Student: A phenylalanine on the target, an IrrE N-terminal-like domain-containing protein, meets two helices of an 84-residue minibinder.

The target is: MTTVNILGTEYKVIREPFADADTDGYCDYTSREIRIRDDNVNEVGDFDELMRKQLRHEIIHAFLAESGLQANFEHYKQFGHEETIIDWIAIQFPKMIKAFQSVNAI

The starting binder is: GKSPELTPEEKKAIAAFFPALKDFFEEEGEENRDENGIKAIKKILYKAMLAILEGRGFDVSPFLAFDSDDLDEFQEAIEELLNQ

The predicted pose of the binder on its target:
């Protein structure tokens, strides 16, 4: 079983075929699941790298959810004031890197 | 001052982090933002990466001349710096 720790909350990483050819992954923060496409229906030349990119994308969603910035967007239609987002990125950088490394997304 | 010594793993992490953020926020901008929102996101990414590099001890003055609206040039410069 593959999991990734997002600010103290464990998310399950699930690889599966997707019916929608235009969707490569998604993050469901209510069920704490990250789902990544595992079928190369679009015949991408470096599918493994595309899926690593997608996994990084979904981990960032999980960080936004677990840090509270997703809720801020839902209330104010922005993740935060410019300086807040800059500082958030700089603060989360080492934690996001550890999360990426733990699931070989980098 | 002298540039900090970074391990190969630290260099790899910094080099991978900016494209991950750029990819994420560019996709969000295309789906959920108008042109001004996209420009604001690009400025945020530029400033955040400068803060990370500066916090790691890099001299960021060579990067201050870059156009914050063209993140591809900035990304290439970061990759060149880290491959030295």
């Amino acid at each position: 079983m593959t999991t990734v720790n997002i600010l103290g909350t464990e998310y399950k990483v699930i690889r599966e075929p997707f019916a929608d050819a235009d969707t490569d992954g998604y993050c469901d923060y209510t069920s704490r699941e990250i789902r990544i496409r595992d079928d190369n229906v679009n015949e991408v030349g470096d599918f493994d790298e595309l899926m690593r990119k997608q996994l990084r994308h979904e981990i960032i969603h999980a960080f936004l959810a677990e840090s509270g910035l997703q809720a801020n967007f839902e209330h104010y239609k922005q993740f935060g004031h410019e300086e807040t987002i800059i500082d958030w990125i700089a603060i989360q950088f080492p934690k996001m890197i550890k999360a990426f490394q733990s699931v070989n997304a980098i | 001052g002298k540039s900090p010594e970074l391990t190969p793993e630290e260099k790899k992490a910094i080099a991978a982090f900016f494209p991950a953020l750029k990819d994420f926020f560019e996709e969000e901008g295309e789906e959920n933002r108008d042109e001004n929102g996209i420009k604001a996101i690009k400025k945020i990414l530029y400033k955040a990466m400068l803060a990370i590099l500066e916090g790691r001890g890099f001299d960021v003055s060579p990067f201050l001349a870059f156009d914050s609206d063209d993140l591809d040039e900035f990304q290439e410069a970061i990759e060149e710096l880290l491959n030295q």

How do they fit?

Tutor: That residue, Phe93, lies in a hydrophobic patch with Ile89, Met96 and Ile97, all touching binder Phe17. Binder helix 1 also hydrogen-bonds to target His57 and His61, while helix 2 forms salt bridges with Glu82. All structures and binding changes here are computed, not measured. Each design modifies the template, the best binder so far.

Student: What does A16E+L45I+I52R+R56L do to the complex?

Tutor: It is predicted to weaken it greatly, leaving no reliable pose. Binder Ile52 rests against target Ala90 and Phe93, where arginine would probably bury a charge, though any of these replacements could contribute.

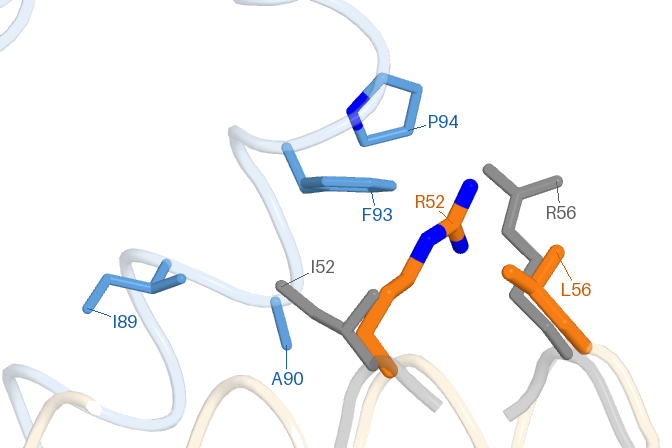
Binder I52R+R56L near target Ala90 and Phe93, with old side chains gray, new ones orange and target residues blue. Here and below, any dashes link polar atoms that lie close in one sampled model; only those that persist from model to model count as bonds in the text.

Student: What does G29A bring?

Tutor: Improvement, as predicted, so it becomes the template. Neither residue holds a target contact, but binder Phe25 now reaches target Phe79. Alanine may steady helix 1 better than flexible glycine.

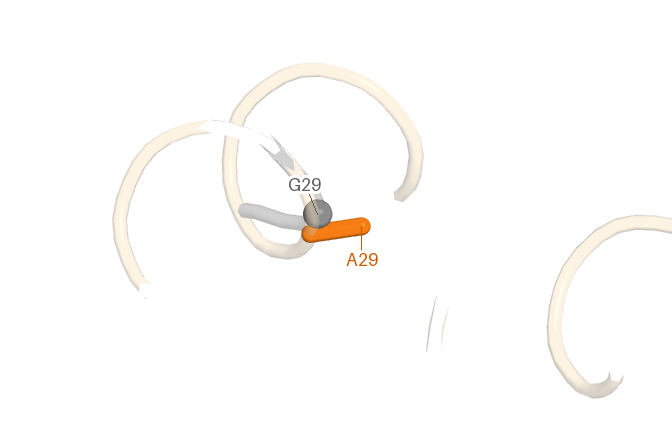
Binder G29A, with no target residue close enough to draw.

Student: Does A13L+A20T+N32R+K43R weaken binding?

Tutor: No, predicted binding looks unaffected, and the template stays. Leu13 adds target Ile106, Thr20 hydrogen-bonds to target Arg56, and Arg32 leans on target Phe73. Binder Lys47 loses its salt bridge to Glu82, perhaps offsetting those gains.

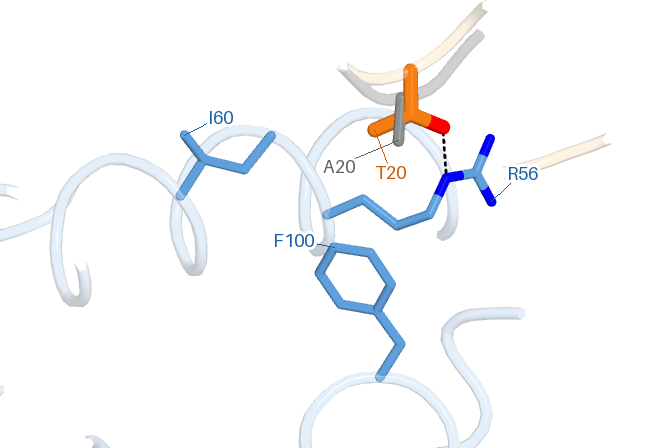
Binder A20T beside target Arg56, Ile60 and Phe100.

Student: Does D23H+E28D+K43R hold the target more firmly than the template?

Tutor: No, far less firmly in the prediction, with no dependable placement. K43R appears in the previous, neutral design, so suspicion falls on helix 1. Shorter Asp28 may miss Glu28's hydrogen bond to target His61, and His23 removes a negative charge beside target Lys53.

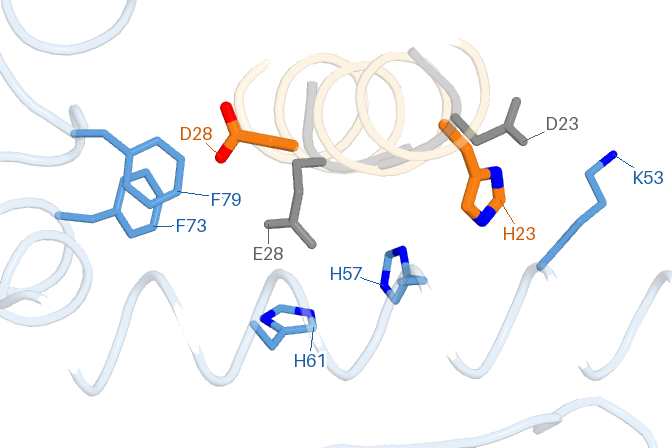
Binder D23H+E28D near target Lys53, His57 and His61.

Student: With A13V+F25L, does binding drop?

Tutor: Yes, predicted binding drops steeply, and the pose is uncertain. Leu25 may cover target Phe79 less well than an aromatic ring does. Position 13, against target Ile97, accepts leucine, but beta-branched valine may suit the helix less.

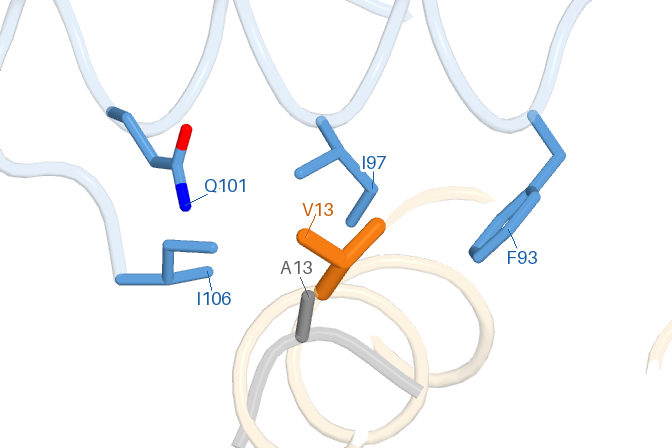
Binder A13V, laid onto the template's pose, near target Phe93, Ile97 and Ile106.

Student: How does K47T+I52L affect the complex's strength?

Tutor: The modelled complex is much weaker. On helix 2, Thr47 keeps target Ile86 but loses the Glu82 salt bridge, while Leu52 keeps target Phe93 but loses Ala90. Either loss could matter.

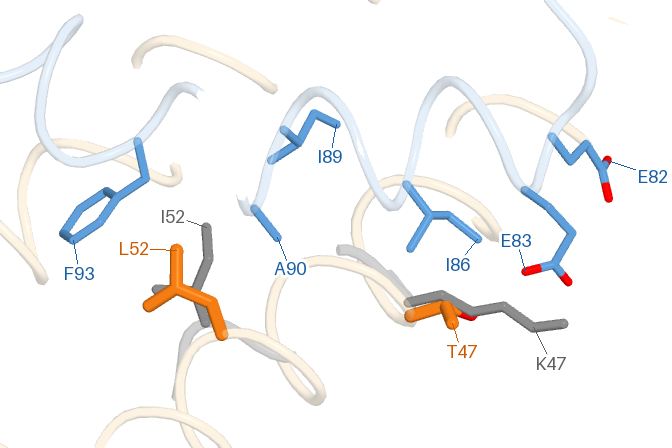
Binder K47T+I52L near target Glu82, Ile86, Ala90 and Phe93.

Student: How would you sum up I14V+F17Y+E27H+A48Y?

Tutor: A large predicted decline, without a trustworthy structure. Tyr17 brings a hydroxyl into the hydrophobic patch, and Tyr48 may crowd target Ile86 and Ile89, where alanine fits. The other replacements alter contacts with target Phe93 and His57, so blame is uncertain.

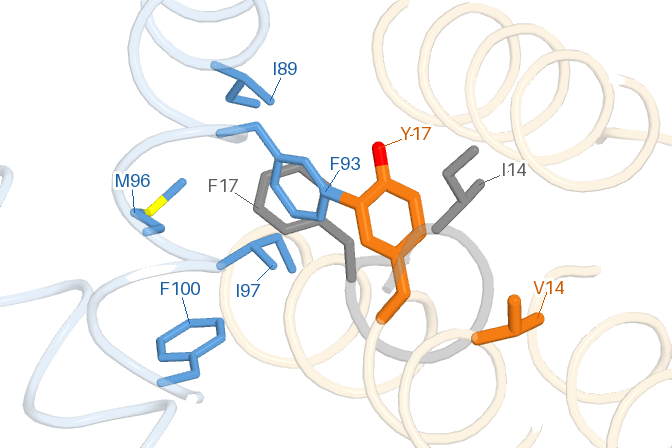
Binder I14V+F17Y near target Phe93, Met96 and Ile97.

Student: Does A16V+A20V+E28R weaken binding?

Tutor: Yes, severely, according to the prediction, which finds no convincing arrangement. Arg28 reverses the charge of target His61's partner, a plausible cause. The valines also add bulk against target Ile106, Arg56 and Phe100.

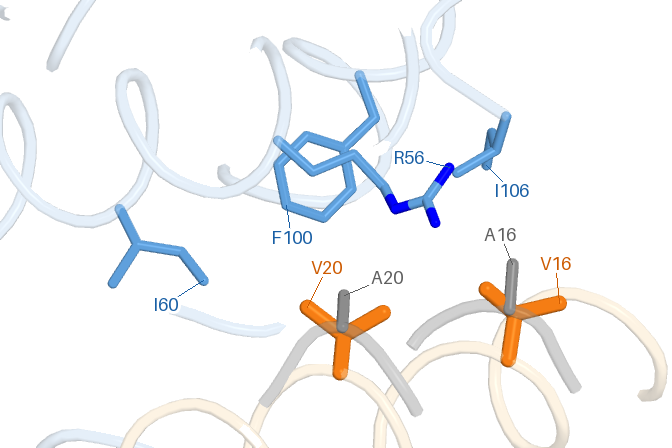
Binder A16V+A20V near target Arg56, Phe100 and Ile106.

Student: I'm curious whether F17W+E27Y+K43R+A48I binds more firmly.

Tutor: No, it is expected to bind far less firmly, and its contacts are unresolved. Trp17 and Ile48 may overfill the space around target Ile89, while Tyr27 replaces a glutamate hydrogen-bonded to target His57.

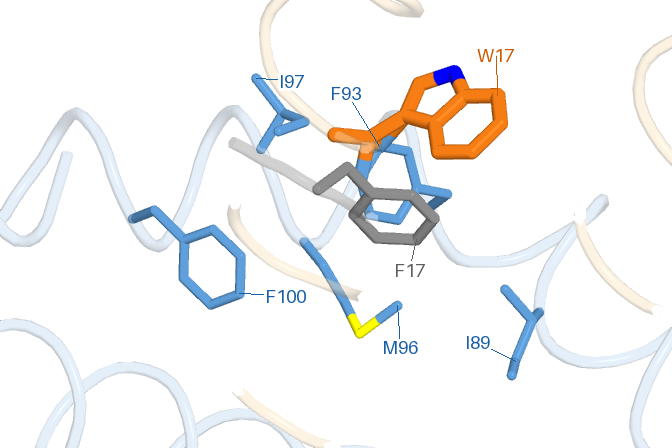
Binder F17W among target Ile89, Phe93 and Phe100.

Student: Judge A20I+K43R+E79I: does binding drop?

Tutor: No, computed binding climbs, making this the template. Ile20 meets target Arg56 and Phe100 as alanine does, perhaps filling the space better. Arg43 preserves the bridge to target Glu82, and binder Ile79, on helix 3, has no lasting contact. Other contacts come and go, including a new one from binder Phe18 to Ile89, so no single replacement earns the credit.

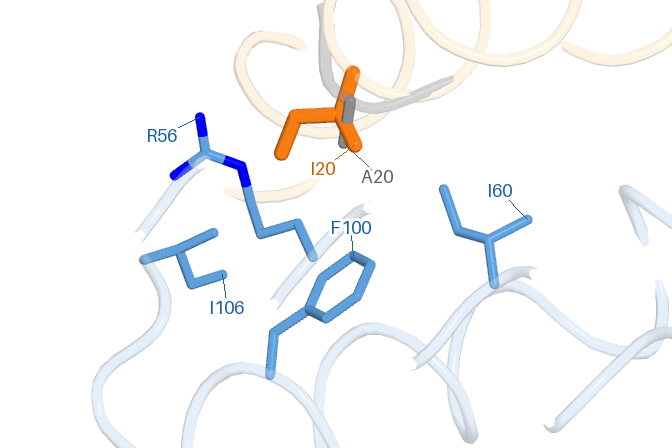
Binder A20I beside target Arg56, Phe100 and Ile106.

Student: What does F17Y+L21H+F25W+I52M do to the complex?

Tutor: It greatly weakens the predicted complex, and no clear pose emerges. Tyr17 and His21 put polar groups where the template touches target Ile89, probably at a cost. Trp25 and Met52 reshape the partners of target Phe79 and Phe93.

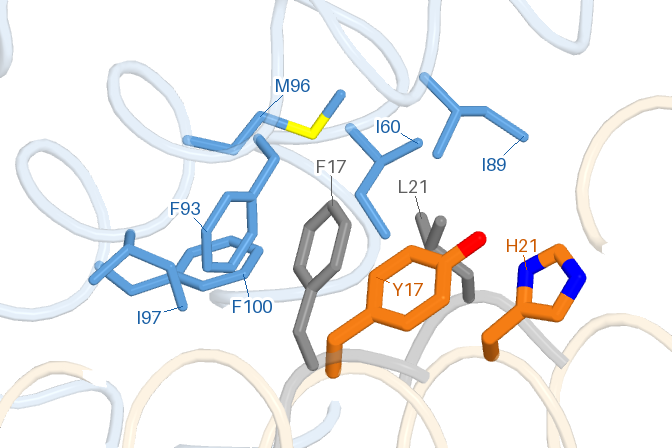
Binder F17Y+L21H, laid onto the template's pose, near target Ile60, Ile89 and Phe93.

Student: And your short verdict on A13L+N32R+G37A+I41A?

Tutor: A predicted improvement, and all four carry forward. Where Asn32 only grazes target Phe73, Arg32 hydrogen-bonds to the backbones of Phe73 and Lys77 and lies against Lys77 and Phe79. Binder Ala41 gains Phe79, Ala37 brushes that loop, and Leu13 keeps target Ile97 but loses Phe93. Since A13L and N32R also appear in the neutral design, the helix 2 alanines may help the loop settle, though the templates differ too.

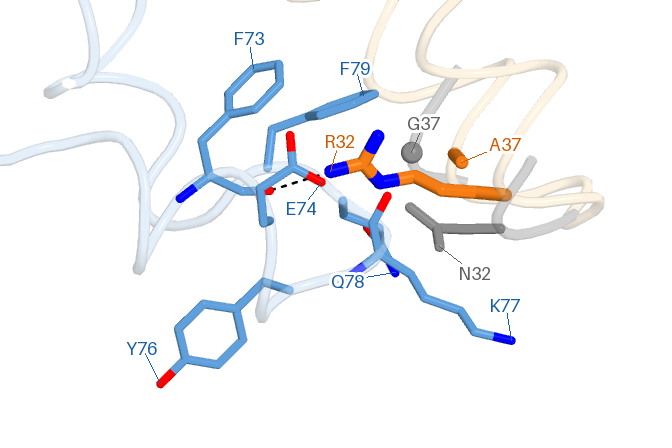
Binder N32R+G37A beside target Phe73, Lys77 and Phe79.

Student: Does I20M+D23N+E28D+I44K weaken binding?

Tutor: Yes, the predicted loss is large, with no credible pose. Lys44 puts a charge where isoleucine touches target Phe79 and Ile85, probably unfavorable despite nearby Glu82. Asp28 may also fall short of target His57 and His61.

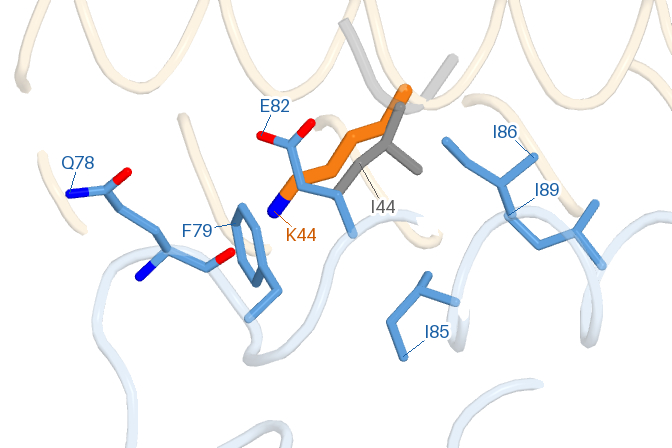
Binder I44K, laid onto the template's pose, near target Phe79, Glu82 and Ile85.

Student: Is the target held more firmly with F17I+F25Y+E28H+I52M?

Tutor: No, much less firmly as modelled, and the placement is doubtful. Ile17 removes the ring from the hydrophobic patch, Tyr25 adds a hydroxyl near target Phe73 and Phe79, and His28 removes the carboxylate serving both target histidines. Any could hurt.

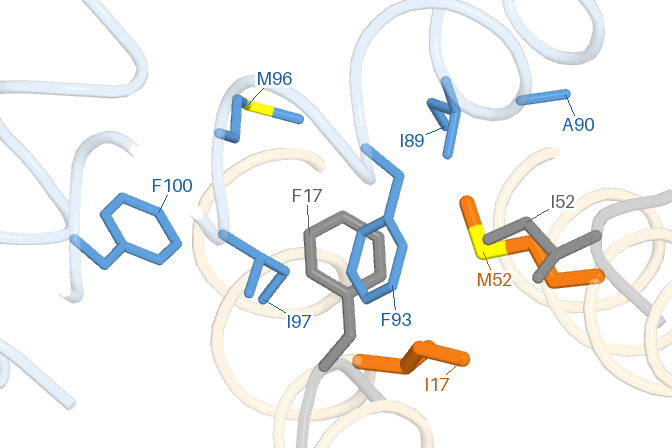
Binder F17I+I52M near target Ala90, Phe93 and Met96.

Student: Does binding drop with I20K+F25H?

Tutor: Yes, it is predicted to fall sharply, with no settled structure. Both hydrophobic contacts turn polar. Lys20 may be repelled by target Arg56, and His25 probably suits target Phe73, Phe79 and Ile89 poorly.

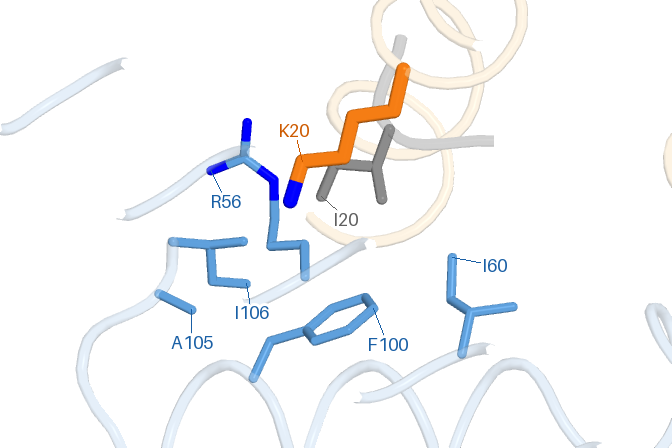
Binder I20K, laid onto the template's pose, near target Arg56 and Phe100.

Student: What does K12R+D69Q do to the complex's strength?

Tutor: It strengthens the predicted complex and becomes the template. Neither position, in helix 1 or a loop, steadily touches the target before or after. Binder Leu13 and Ala16 gain target Ile106, but the contacts offer no direct explanation.

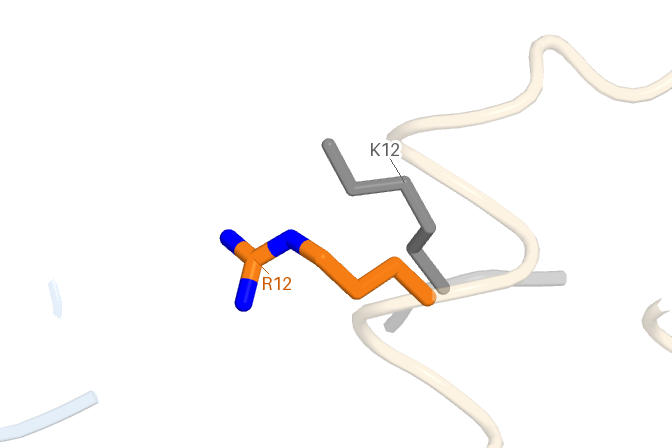
Binder K12R, with no target residue close enough to draw.

Student: In brief, what follows from F17D?

Tutor: A steep predicted decline, with no reliable pose. This design isolates binder Phe17, whose ring touches target Ile89, Phe93, Met96, Ile97 and Phe100. Aspartate probably leaves a cavity and buries a charge.

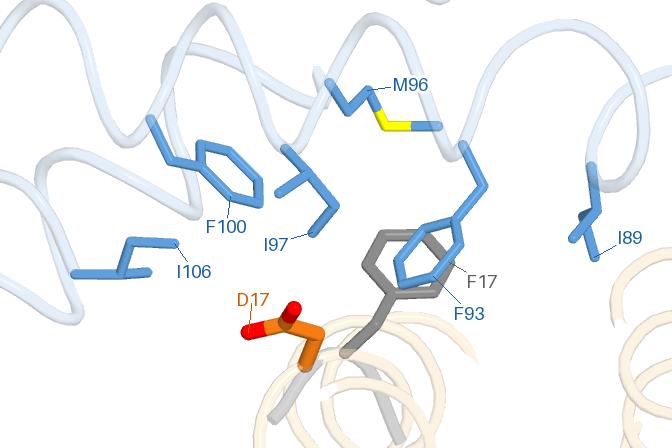
Binder F17D among target Ile89, Phe93, Met96, Ile97 and Phe100.

Student: Which design is best overall?

Tutor: The one carrying K12R+A13L+A20I+G29A+N32R+G37A+I41A+K43R+D69Q+E79I. It has a confidently modelled interface and is predicted to bind far better than the start.

Its sequence is: GKSPELTPEEKRLIAAFFPILKDFFEEEAEERRDENAIKAAKRILYKAMLAILEGRGFDVSPFLAFDSQDLDEFQEAIIELLNQ

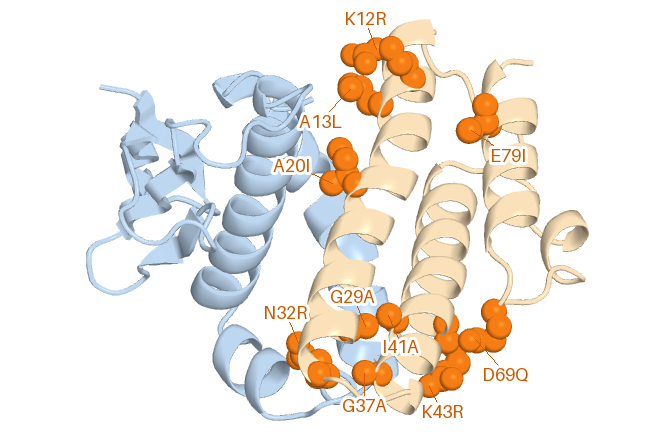
The final complex, with the target pale blue, the binder pale orange and side chains differing from the start as orange spheres.

Student: So what does this target want from a binder?

Tutor: The predictions favor a closely fitted hydrophobic face: binder Phe17 in the Phe93 patch, Ile20 against Phe100, Phe24 and Phe25 by Phe73, and Ile44, small Ala48 and Ile52 along helix 2. Around it, they favor binder glutamates at 27 and 28 for the target's histidines, Arg32 for the backbone at Phe73 and Lys77, and a positive residue at 43 for Glu82. Alanine at binder position 29 helps without direct contact.

They disfavor aspartate at 17 and, on the less certain evidence of combined replacements, charges or oversized side chains in the hydrophobic face, exchanging Phe25, and shortening Glu28 or reversing its charge.